Design review: minibinder candidates for the glycine cleavage system H protein

The target is the glycine cleavage system H protein from Desulfovibrio subterraneus.

Target sequence: MSELTFPDDILYHPEHTWVRIADDNTAVVGITDFAQEQLGEVAFVDLPSAGAAFGAGDEFGTVESIKAVSSLHMPITGTVTEVNEALGSDPSHVNTSPYGEGWMLRISIAPDADRTQLLNGPAYAAQLK

Starting binder sequence: DDEFERLERELNRYAAKFRRALREKKDPEEVKALLKIAIALFYKLIRKAKDGRRRKRYRARIREALREYREFIA

Modelled complex:
């Protein structure tokens, strides 16, 4: 992949996670195209169990690549409802489809969850310089 | 149970293959393929483990294997 992408339909945390928020107070979380490129070939994604709760900025797990280890930071306060079990057998989805098949968590969020730290695509891309 | 024990035997076999390939200085891509198989087996065992201590030990073994591989290709 020669150029990084940052979809306009999701929001980004400065620690390189993204969140796609639905109207029903559910959300999906993963890592950005930038994060997956920096990590290189992902070998293991260590995710929490369903039912675990995390505040915005809290570490929820780790991702380990062939060359590096990185902490995973929750982009918005929420409770885990599902984890992507496909990453156990094929963590390369994180590299090839970070915003699609490489998703990591589904979470429930409070109706009034604070989103003020989240960035749109242009703002997130600007911070990477 | 029988599935858990089968996975442990399979893991031990691939972990041994991985360590042997490291000692014999096999092609890095061959060593990486063995590592990936072992990690997938560790993941399955973590999912089936009944207690947190066992899950923690398996996670530690994954991190150690990745560290060994990183040293090998350094």
């Amino acid at each position: 992949m020669s150029e990084l992408t940052f979809p306009d339909d999701i929001l980004y945390h400065p620690e390189h996670t993204w969140v796609r928020i639905a109207d029903d107070n559910t959300a999906v979380v993963g890592i950005t195209d930038f994060a997956q490129e920096q990590l290189g070939e992902v070998a293991f994604v260590d995710l929490p169990s369903a039912g675990a709760a995390f505040g915005a900025g809290d570490e929820f797990g780790t991702v380990e690549s062939i060359k590096a280890v990185s902490s995973l930071h929750m982009p918005i306060t929420g409770t885990v409802t599902e984890v992507n079990e496909a990453l156990g057998s094929d963590p390369s989805h994180v590299n090839t489809s970070p915003y699609g098949e490489g998703w990591m968590l589904r979470i429930s969020i409070a109706p009034d969850a604070d989103r003020t730290q989240l960035l749109n695509g242009p703002a997130y891309a600007a911070q990477l310089k | 149970d029988d599935e858990f024990e089968r996975l442990e035997r399979e893991l031990n076999r691939y972990a041994a293959k991985f360590r042997r390939a490291l000692r014999e200085k096999k092609d890095p891509e061959e060593v990486k393929a063995l590592l990936k198989i072992a990690i997938a087996l560790f993941y399955k065992l973590i999912r089936k483990a009944k207690d947190g201590r066992r899950r923690k030990r398996y996670r530690a073994r994954i991190r150690e294997a990745l560290r060994e591989y990183r040293e090998f290709i350094a």

Every structure and every effect on binding described here was computed with a predictive model; none was measured.

1. The first candidate carried one replacement, Arg70Glu, in helix 3 of the binder. It was predicted to be strongly harmful, so the parent sequence stayed as it was. Arg70 had hydrogen-bonded through its side chain to the backbone of target Ser65 and Ile66, and had lain against target Ile66 and Lys67. With glutamate there, the model gave no pose it could trust, so any new contacts are unknown. The likely reason is the reversed charge, along with the loss of the side chain that had made those bonds.

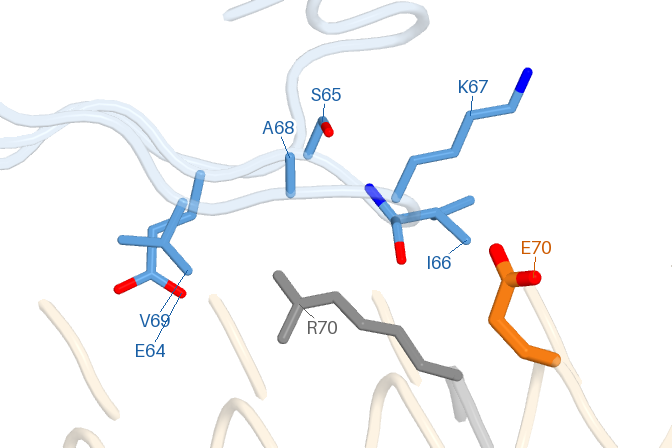
Close-up of Arg70Glu, with the old side chain in gray, the new one in orange and target residues Glu64 to Val69 in blue. Dashes in these pictures mark polar contacts in a single prediction; some don't hold up in repeat predictions, and the text doesn't count them.

2. The next candidate carried Tyr43His, in helix 2 of the binder. Computed binding went up plainly, and histidine was carried forward into the parent sequence. Tyr43 had hydrogen-bonded to target Glu85 and rested on target Gly88. His43 instead hydrogen-bonded through its side chain to the backbone of target Ala43 and sat against target Ala43, Ser89 and Pro91. The binder also shifted: Leu35 and Lys36 now met target Ile66, and Ile46 met target Ser89, while Lys32 lost its salt bridge with target Glu41. Histidine's smaller ring may have allowed this closer fit, though the shift makes its own share hard to judge.

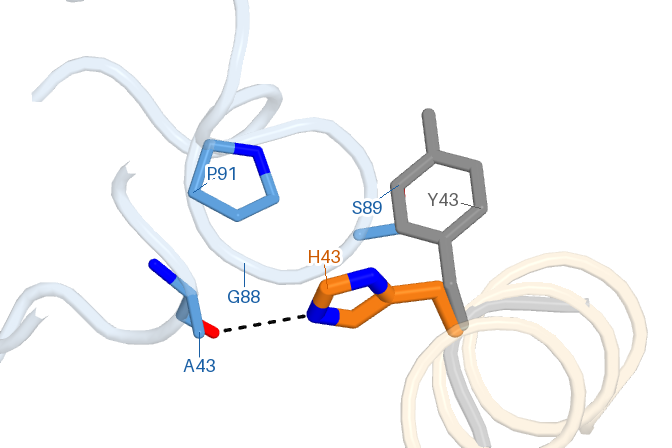
Close-up of Tyr43His, with the old binder laid onto the new pose and target residues Ala43, Gly88, Ser89 and Pro91 drawn.

3. This candidate combined Ile46Leu in helix 2 with Arg61Asp and Tyr69Phe in helix 3. Together they were expected to reduce affinity, and none was kept. Leu46 still touched target Ser89, as Ile46 had, and Phe69 still touched target Ile66, as Tyr69 had. Residue 61 had no steady target contact before or after. The contacts therefore do not explain the result, and no single replacement can be blamed.

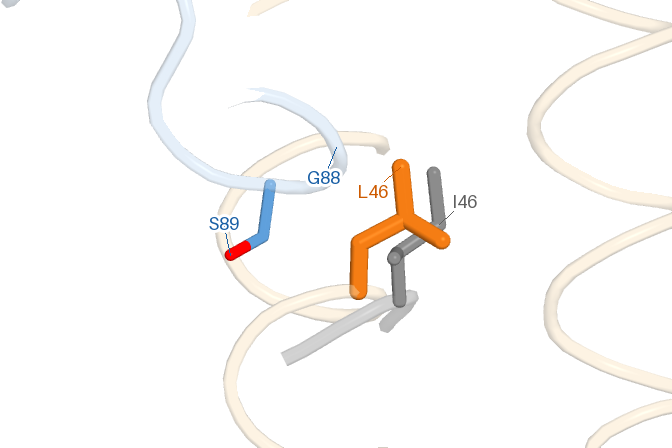
Close-up of Ile46Leu beside target residues Gly88 and Ser89.

4. Three replacements came together here: Leu35Phe and Lys36Arg in helix 2, and Leu66Val in helix 3. The set was predicted to be strongly harmful, and the parent sequence was unchanged. In that parent, Leu35 and Lys36 both lay against target Ile66, and Leu66 touched target Ala43 and Ile66. No reliable pose came back for the candidate. One possible reason is size, since a bulkier ring at 35 and a shorter side chain at 66 would both disturb the packing around target Ile66.

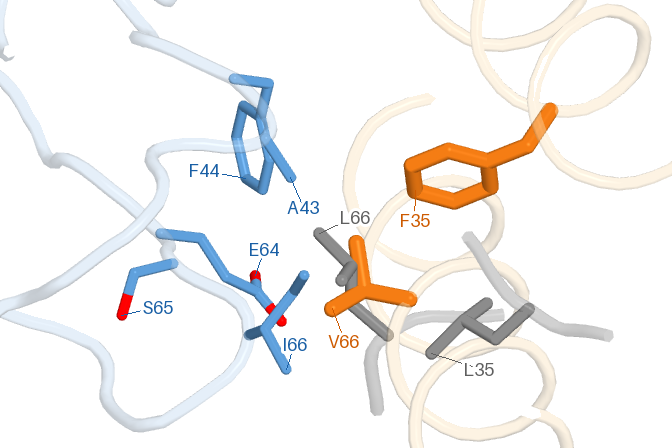
Close-up of Leu66Val and Leu35Phe, with target residues Ala43, Phe44, Glu64, Ser65 and Ile66 drawn.

5. Arg59Lys, in helix 3, was tested alone. Computed binding went down plainly, and arginine was retained. Arg59 had lain against target Phe44 while its side chain hydrogen-bonded to the backbone of target Val45. Lys59 kept the contact with Phe44 but lost the hydrogen bond. Both side chains are positively charged, so the missing bond, rather than charge, is the likelier cause.

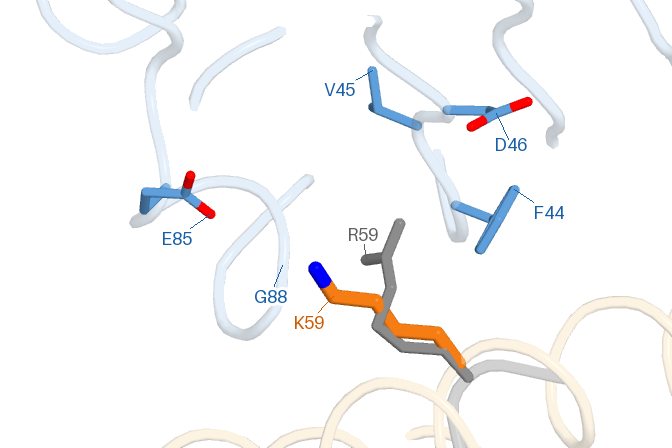
Close-up of Arg59Lys near target residues Phe44, Val45, Asp46, Glu85 and Gly88.

6. This candidate joined His43Gln in helix 2 with Arg59His and Arg70Lys in helix 3. The combination was predicted to be strongly harmful and was dropped. Gln43 turned to target Phe44 and Gly88 and hydrogen-bonded to the backbone of target Val45, giving up His43's contacts with Ala43, Ser89 and Pro91. His59 traded its backbone bond at Val45 for one to the side chain of target Glu64. Arg70 had formed a salt bridge with target Glu64 and a hydrogen bond to the backbone of Ser65; Lys70 only grazed target Ile66 and Lys67. The pose moved, and Leu35 and Lys36 came away from Ile66. Salt bridges gained by Lys32 and Arg47 apparently did not make up for these losses.

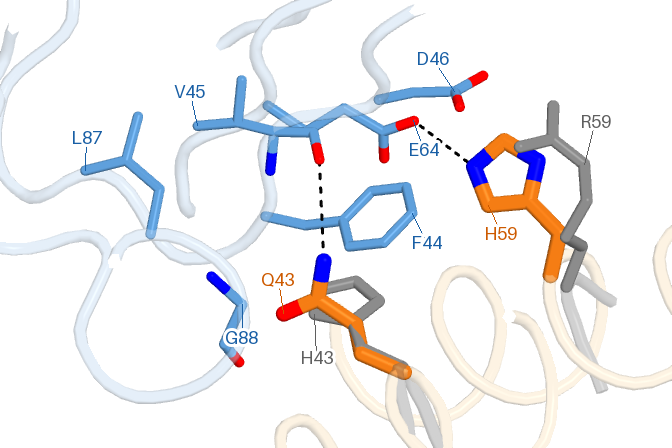
Close-up of His43Gln and Arg59His, with the old binder laid onto the new pose and target residues Phe44, Val45, Asp46, Glu64, Leu87 and Gly88 drawn.

7. Here Leu35Tyr in helix 2 was paired with Arg63Lys and Leu66Val in helix 3. Computed binding went down sharply, and the parent sequence stood. Arg63 had made salt bridges with target Asp46 and Glu64, hydrogen-bonded to target Thr62 and rested on target Phe44. Leu35 and Leu66 had covered target Ile66. The model reached no dependable pose. Lysine keeps the positive charge at 63 but has fewer groups for hydrogen bonding, which may have contributed; the three effects cannot be separated.

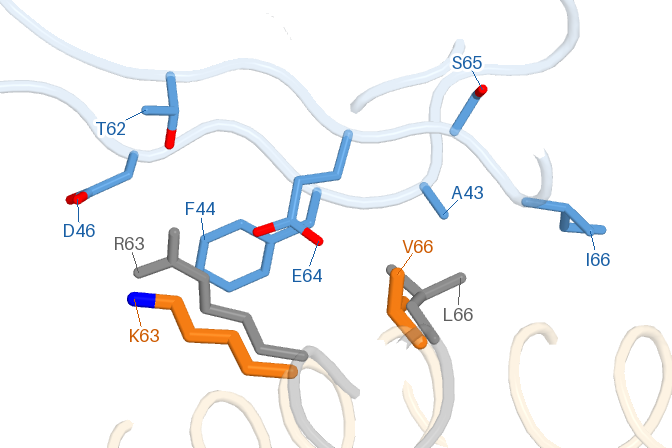
Close-up of Arg63Lys and Leu66Val, with the variant laid onto the earlier pose and target residues Ala43, Phe44, Asp46, Thr62, Glu64, Ser65 and Ile66 drawn.

8. Leu66Lys, in helix 3, was a single replacement. It was expected to reduce affinity greatly, and leucine was kept. Leu66 had packed against target Ala43 and Ile66. Lys66 formed a salt bridge with target Glu64, hydrogen-bonded to the backbone of Ser65 and touched Ile66 and Lys67, but in a different pose. A charged side chain probably suits this greasy contact poorly, even when it finds polar partners of its own.

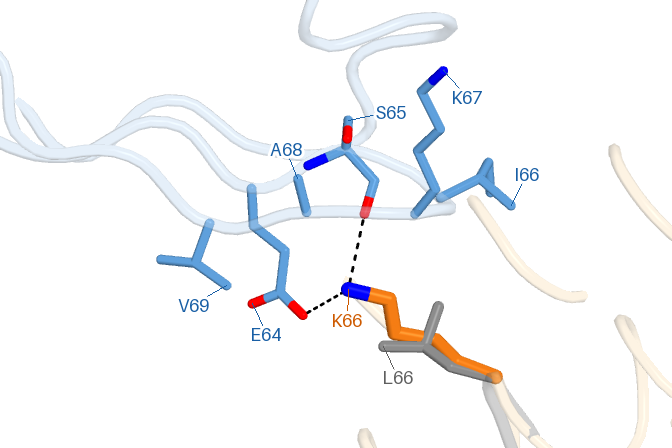
Close-up of Leu66Lys, with the old binder laid onto the new pose and target residues Glu64 to Val69 drawn.

9. Ile46Thr in helix 2 was combined with Arg59Gln and Arg63Phe in helix 3. The trio was predicted to be strongly harmful, and nothing was carried forward. The parent had Ile46 on target Ser89, Arg59 bonded to the backbone of Val45, and Arg63 bridging target Asp46 and Glu64. The candidate gave no credible pose to compare with this. Removing two positive charges near acidic target residues is a plausible cause.

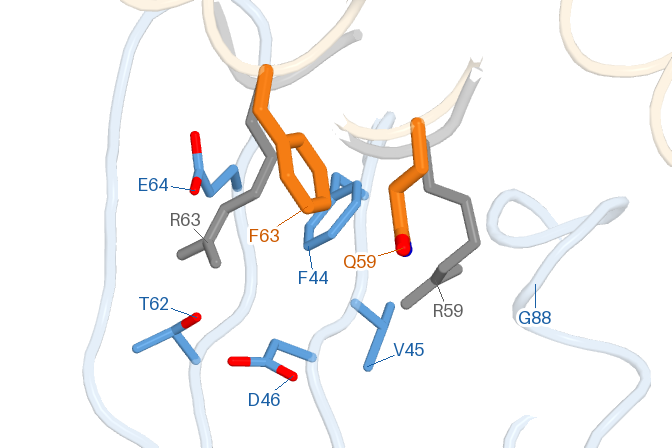
Close-up of Arg63Phe and Arg59Gln, with the variant laid onto the earlier pose and target residues Phe44, Val45, Asp46, Thr62, Glu64 and Gly88 drawn.

10. Arg63Asn, in helix 3, was tried by itself. Computed binding fell steeply, and Arg63 remained in the parent sequence. That arginine had held target Asp46 and Glu64 by salt bridges, bonded to Thr62 and lain on Phe44. No pose for the asparagine version could be trusted. Asparagine is shorter and uncharged, so it could not form the salt bridges, which probably accounts for much of the loss.

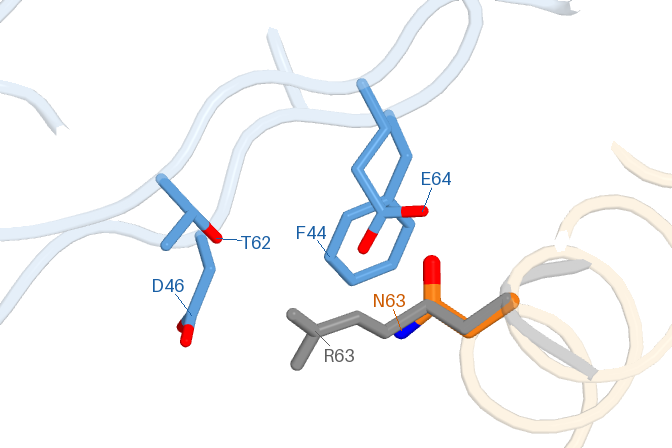
Close-up of Arg63Asn, with the variant laid onto the earlier pose and target residues Phe44, Asp46, Thr62 and Glu64 drawn.

11. The replacements here were Arg47Gln in helix 2 and Arg59His and Leu66Asn in helix 3. They were jointly predicted to be strongly harmful, leaving the parent sequence in place. Arg47 had formed a salt bridge with target Asp90 and a hydrogen bond to the backbone of Ser89. Arg59 had bonded to the backbone of Val45, and Leu66 had packed on Ala43 and Ile66. The new pose was too uncertain to read. Lost charge at 47 and a polar group in place of leucine at 66 may both have hurt.

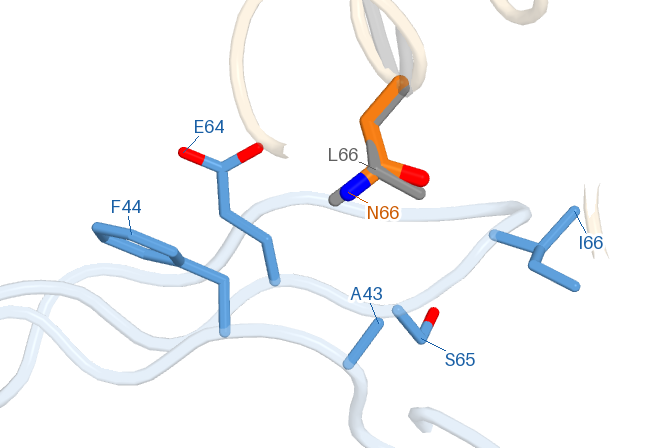
Close-up of Leu66Asn, with the variant laid onto the earlier pose and target residues Ala43, Phe44, Glu64, Ser65 and Ile66 drawn.

12. This candidate brought together Lys32Glu in helix 2, Tyr69Phe in helix 3 and Ala74Gln in the end loop. The set was predicted to be helpful, a plain gain, and all three entered the parent sequence. Glu32 kept Lys32's contact with target Ile66 and added a salt bridge with target Lys67. Phe69 rested on Ile66 just as Tyr69 had, and residue 74 had no steady target contact either way. Opposite charges at 32 and Lys67 offer the clearest reason, but the set was not taken apart.

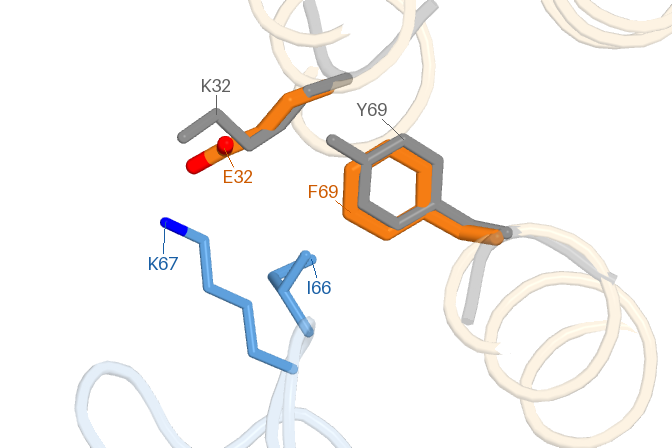
Close-up of Lys32Glu and Tyr69Phe beside target residues Ile66 and Lys67.

13. Lys36Val in helix 2 was joined by Ile62Val and Phe69Tyr in helix 3, the last restoring the starting residue. Together they were expected to reduce affinity greatly, and the parent sequence was kept. Val36 made only slight contact with target Glu41 and Ile66, where Lys36 had lain firmly on Ile66. Val62 stayed on target Phe44, and Tyr69 stayed on Ile66. Elsewhere, Glu32 lost its salt bridge with Lys67 and Arg59 its bond to the backbone of Val45. The shorter side chain at 36 may have weakened the packing.

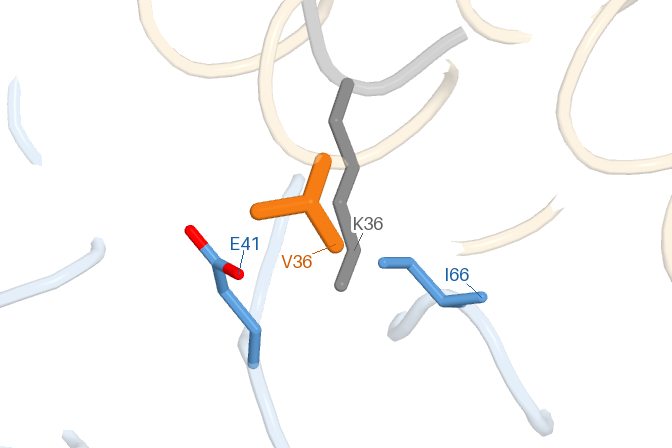
Close-up of Lys36Val near target residues Glu41 and Ile66.

14. His43Ala and Arg47His in helix 2 were tested with Ile73Gln in helix 3. Computed binding went down by a large margin, and none of the three was adopted. Ala43 touched only target Ser89, losing the bond to the backbone of Ala43 and the contact with Pro91. His47 merely brushed Ser89, without Arg47's salt bridge to Asp90, and Gln73 had little hold on target Lys67. Smaller or shorter side chains at 43 and 47 probably gave up too much contact.

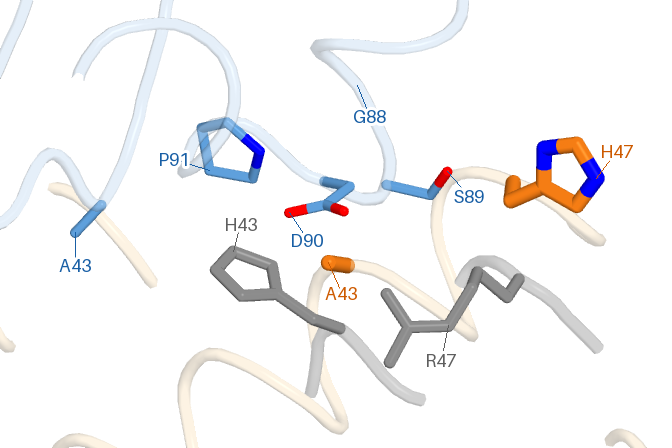
Close-up of His43Ala and Arg47His, with target residues Ala43, Gly88, Ser89, Asp90 and Pro91 drawn.

15. The replacements were Ile39Met in helix 2 and Arg59Ile and Arg70Ser in helix 3. As a group they were predicted to be strongly harmful, and the parent sequence did not change. Ile39 had touched target Ala43, Arg59 had bonded to the backbone of Val45, and Arg70 had bridged Glu64 while spanning target residues Ile66 to Val69. The model offered no pose worth interpreting. Losing two arginines, and the polar bonds they made, is the simplest explanation.

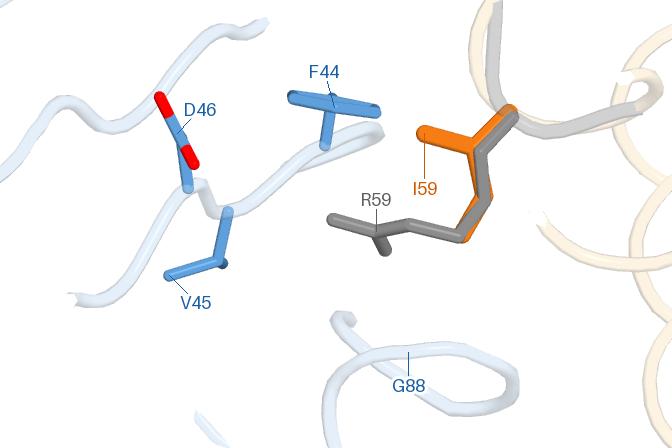
Close-up of Arg59Ile, with the variant laid onto the earlier pose and target residues Phe44, Val45, Asp46 and Gly88 drawn.

16. Asp2Ala in helix 1, Ala40Glu in helix 2 and Ile62Leu in helix 3 were introduced together. Computed binding went up plainly, and all three joined the parent sequence. Residues 2 and 40 had no steady target contact before or after, and Leu62 lay on target Phe44 as Ile62 had. Ile39 gained contact with target Ile66, and Arg59 gained a bond to the backbone of Gly88, while Glu32 lost both its contact with Ile66 and its salt bridge with Lys67. These mixed changes do not show which replacement helped.

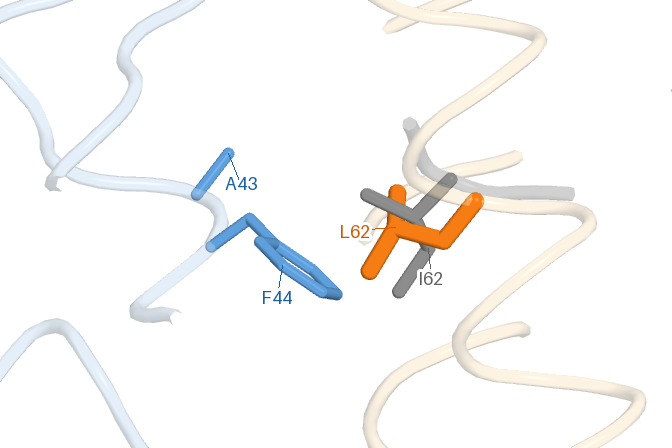
Close-up of Ile62Leu beside target residues Ala43 and Phe44.

17. Lys36Met and His43Ser in helix 2 accompanied Leu62Ile in helix 3, which reversed an earlier replacement. The combination was predicted to be strongly harmful and was set aside. Met36 still covered target Ile66, but Ser43 scarcely reached Ser89 and lost the other contacts of His43. Ile62 had only a light touch on target Ala43 and Phe44, and Ile39 let go of Ala43 and Ile66. Serine is probably too small to fill the place of histidine.

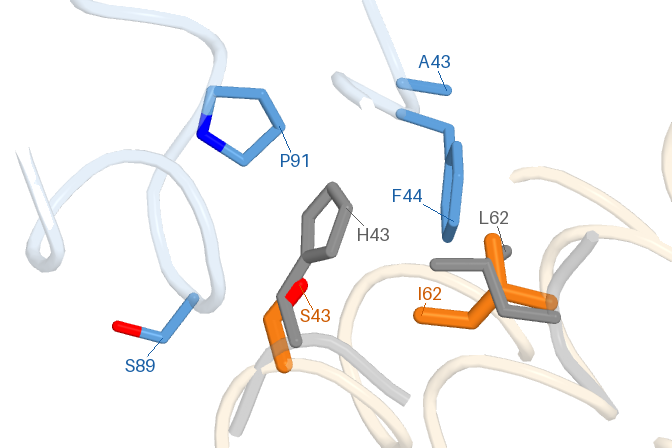
Close-up of His43Ser and Leu62Ile, with target residues Ala43, Phe44, Ser89 and Pro91 drawn.

18. This candidate held Leu35Met and Arg47Lys in helix 2 and Arg63Tyr in helix 3. It was expected to reduce affinity, by a plain rather than a large amount, and the parent sequence stayed. Met35 remained on target Ile66. Lys47 kept the salt bridge with Asp90 but not the bond to the backbone of Ser89. Tyr63 lay on Phe44 and Glu64 but lost both salt bridges and the bond to Thr62. An uncharged ring probably could not replace arginine beside two acidic residues.

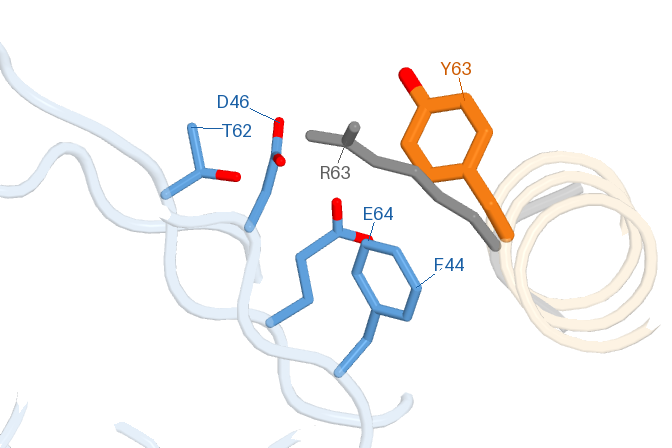
Close-up of Arg63Tyr near target residues Phe44, Asp46, Thr62 and Glu64.

19. Ile46Gln in helix 2 was combined with Leu62Val and Arg70Leu in helix 3. Computed binding dropped heavily, and the parent sequence was retained. Gln46 still met target Ser89, and Val62 still met Phe44. Leu70 kept contact with Ile66 and Lys67 but lost the salt bridge with Glu64, the bond to the backbone of Ser65 and the reach to Ala68 and Val69. Arg59 gained a salt bridge with Asp46, yet the lost polar contacts at 70 probably mattered more.

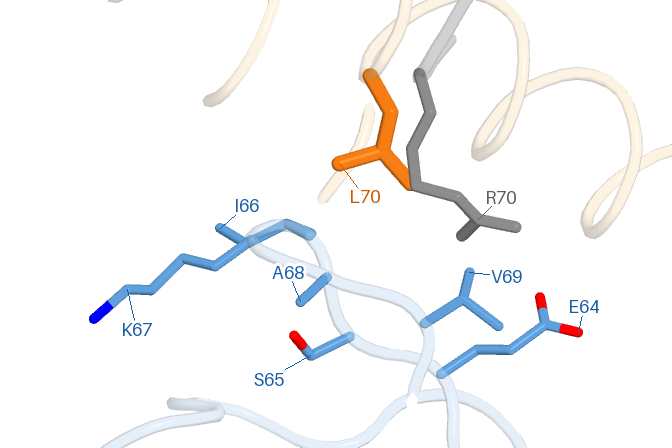
Close-up of Arg70Leu, with target residues Glu64 to Val69 drawn.

The best design overall was candidate 16. It differs from the start by Asp2Ala, Lys32Glu, Ala40Glu, Tyr43His, Ile62Leu, Tyr69Phe and Ala74Gln, and its predicted binding is far better than that of the starting sequence.

Final binder sequence: DAEFERLERELNRYAAKFRRALREKKDPEEVEALLKIAIELFHKLIRKAKDGRRRKRYRARLREALREFREFIQ

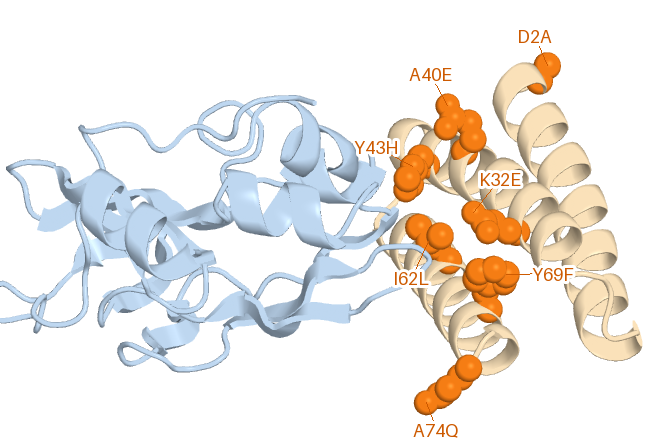
The whole final complex, with the target in pale blue, the binder in pale orange and the side chains that differ from the start as orange spheres.

What the predictions favor for this target is a greasy center ringed by well-placed arginines. On helix 3, Arg63 should face target Asp46, Thr62 and Glu64; asparagine alone was strongly harmful there, and lysine, phenylalanine and tyrosine appeared only in losing sets. Arg70 should reach Glu64 and the Ser65 backbone. Glutamate alone failed badly, and sets with lysine, serine or leucine also lost. Arg59 is favored for its bond to the target backbone, since even lysine cost affinity in the model. Arg47, facing Ser89 and Asp90, looks worth keeping, though it was never tested alone.

Leu66 should stay greasy and full-sized against target Ala43 and Ile66: lysine alone was strongly harmful, and sets with valine or asparagine fared no better. Leu35, Ile39 and Phe69 also serve target Ile66, and Leu62 serves Phe44, but the evidence for their exact identities comes from mixed sets. At 43, histidine beat tyrosine directly, and sets with glutamine, alanine or serine all lost.

The predictions advise against removing or reversing the arginine charges, putting charge at 66, or shrinking residue 43. Glu32 remains an open question: it arrived in a helpful set, but its salt bridge with Lys67 was absent from the final model.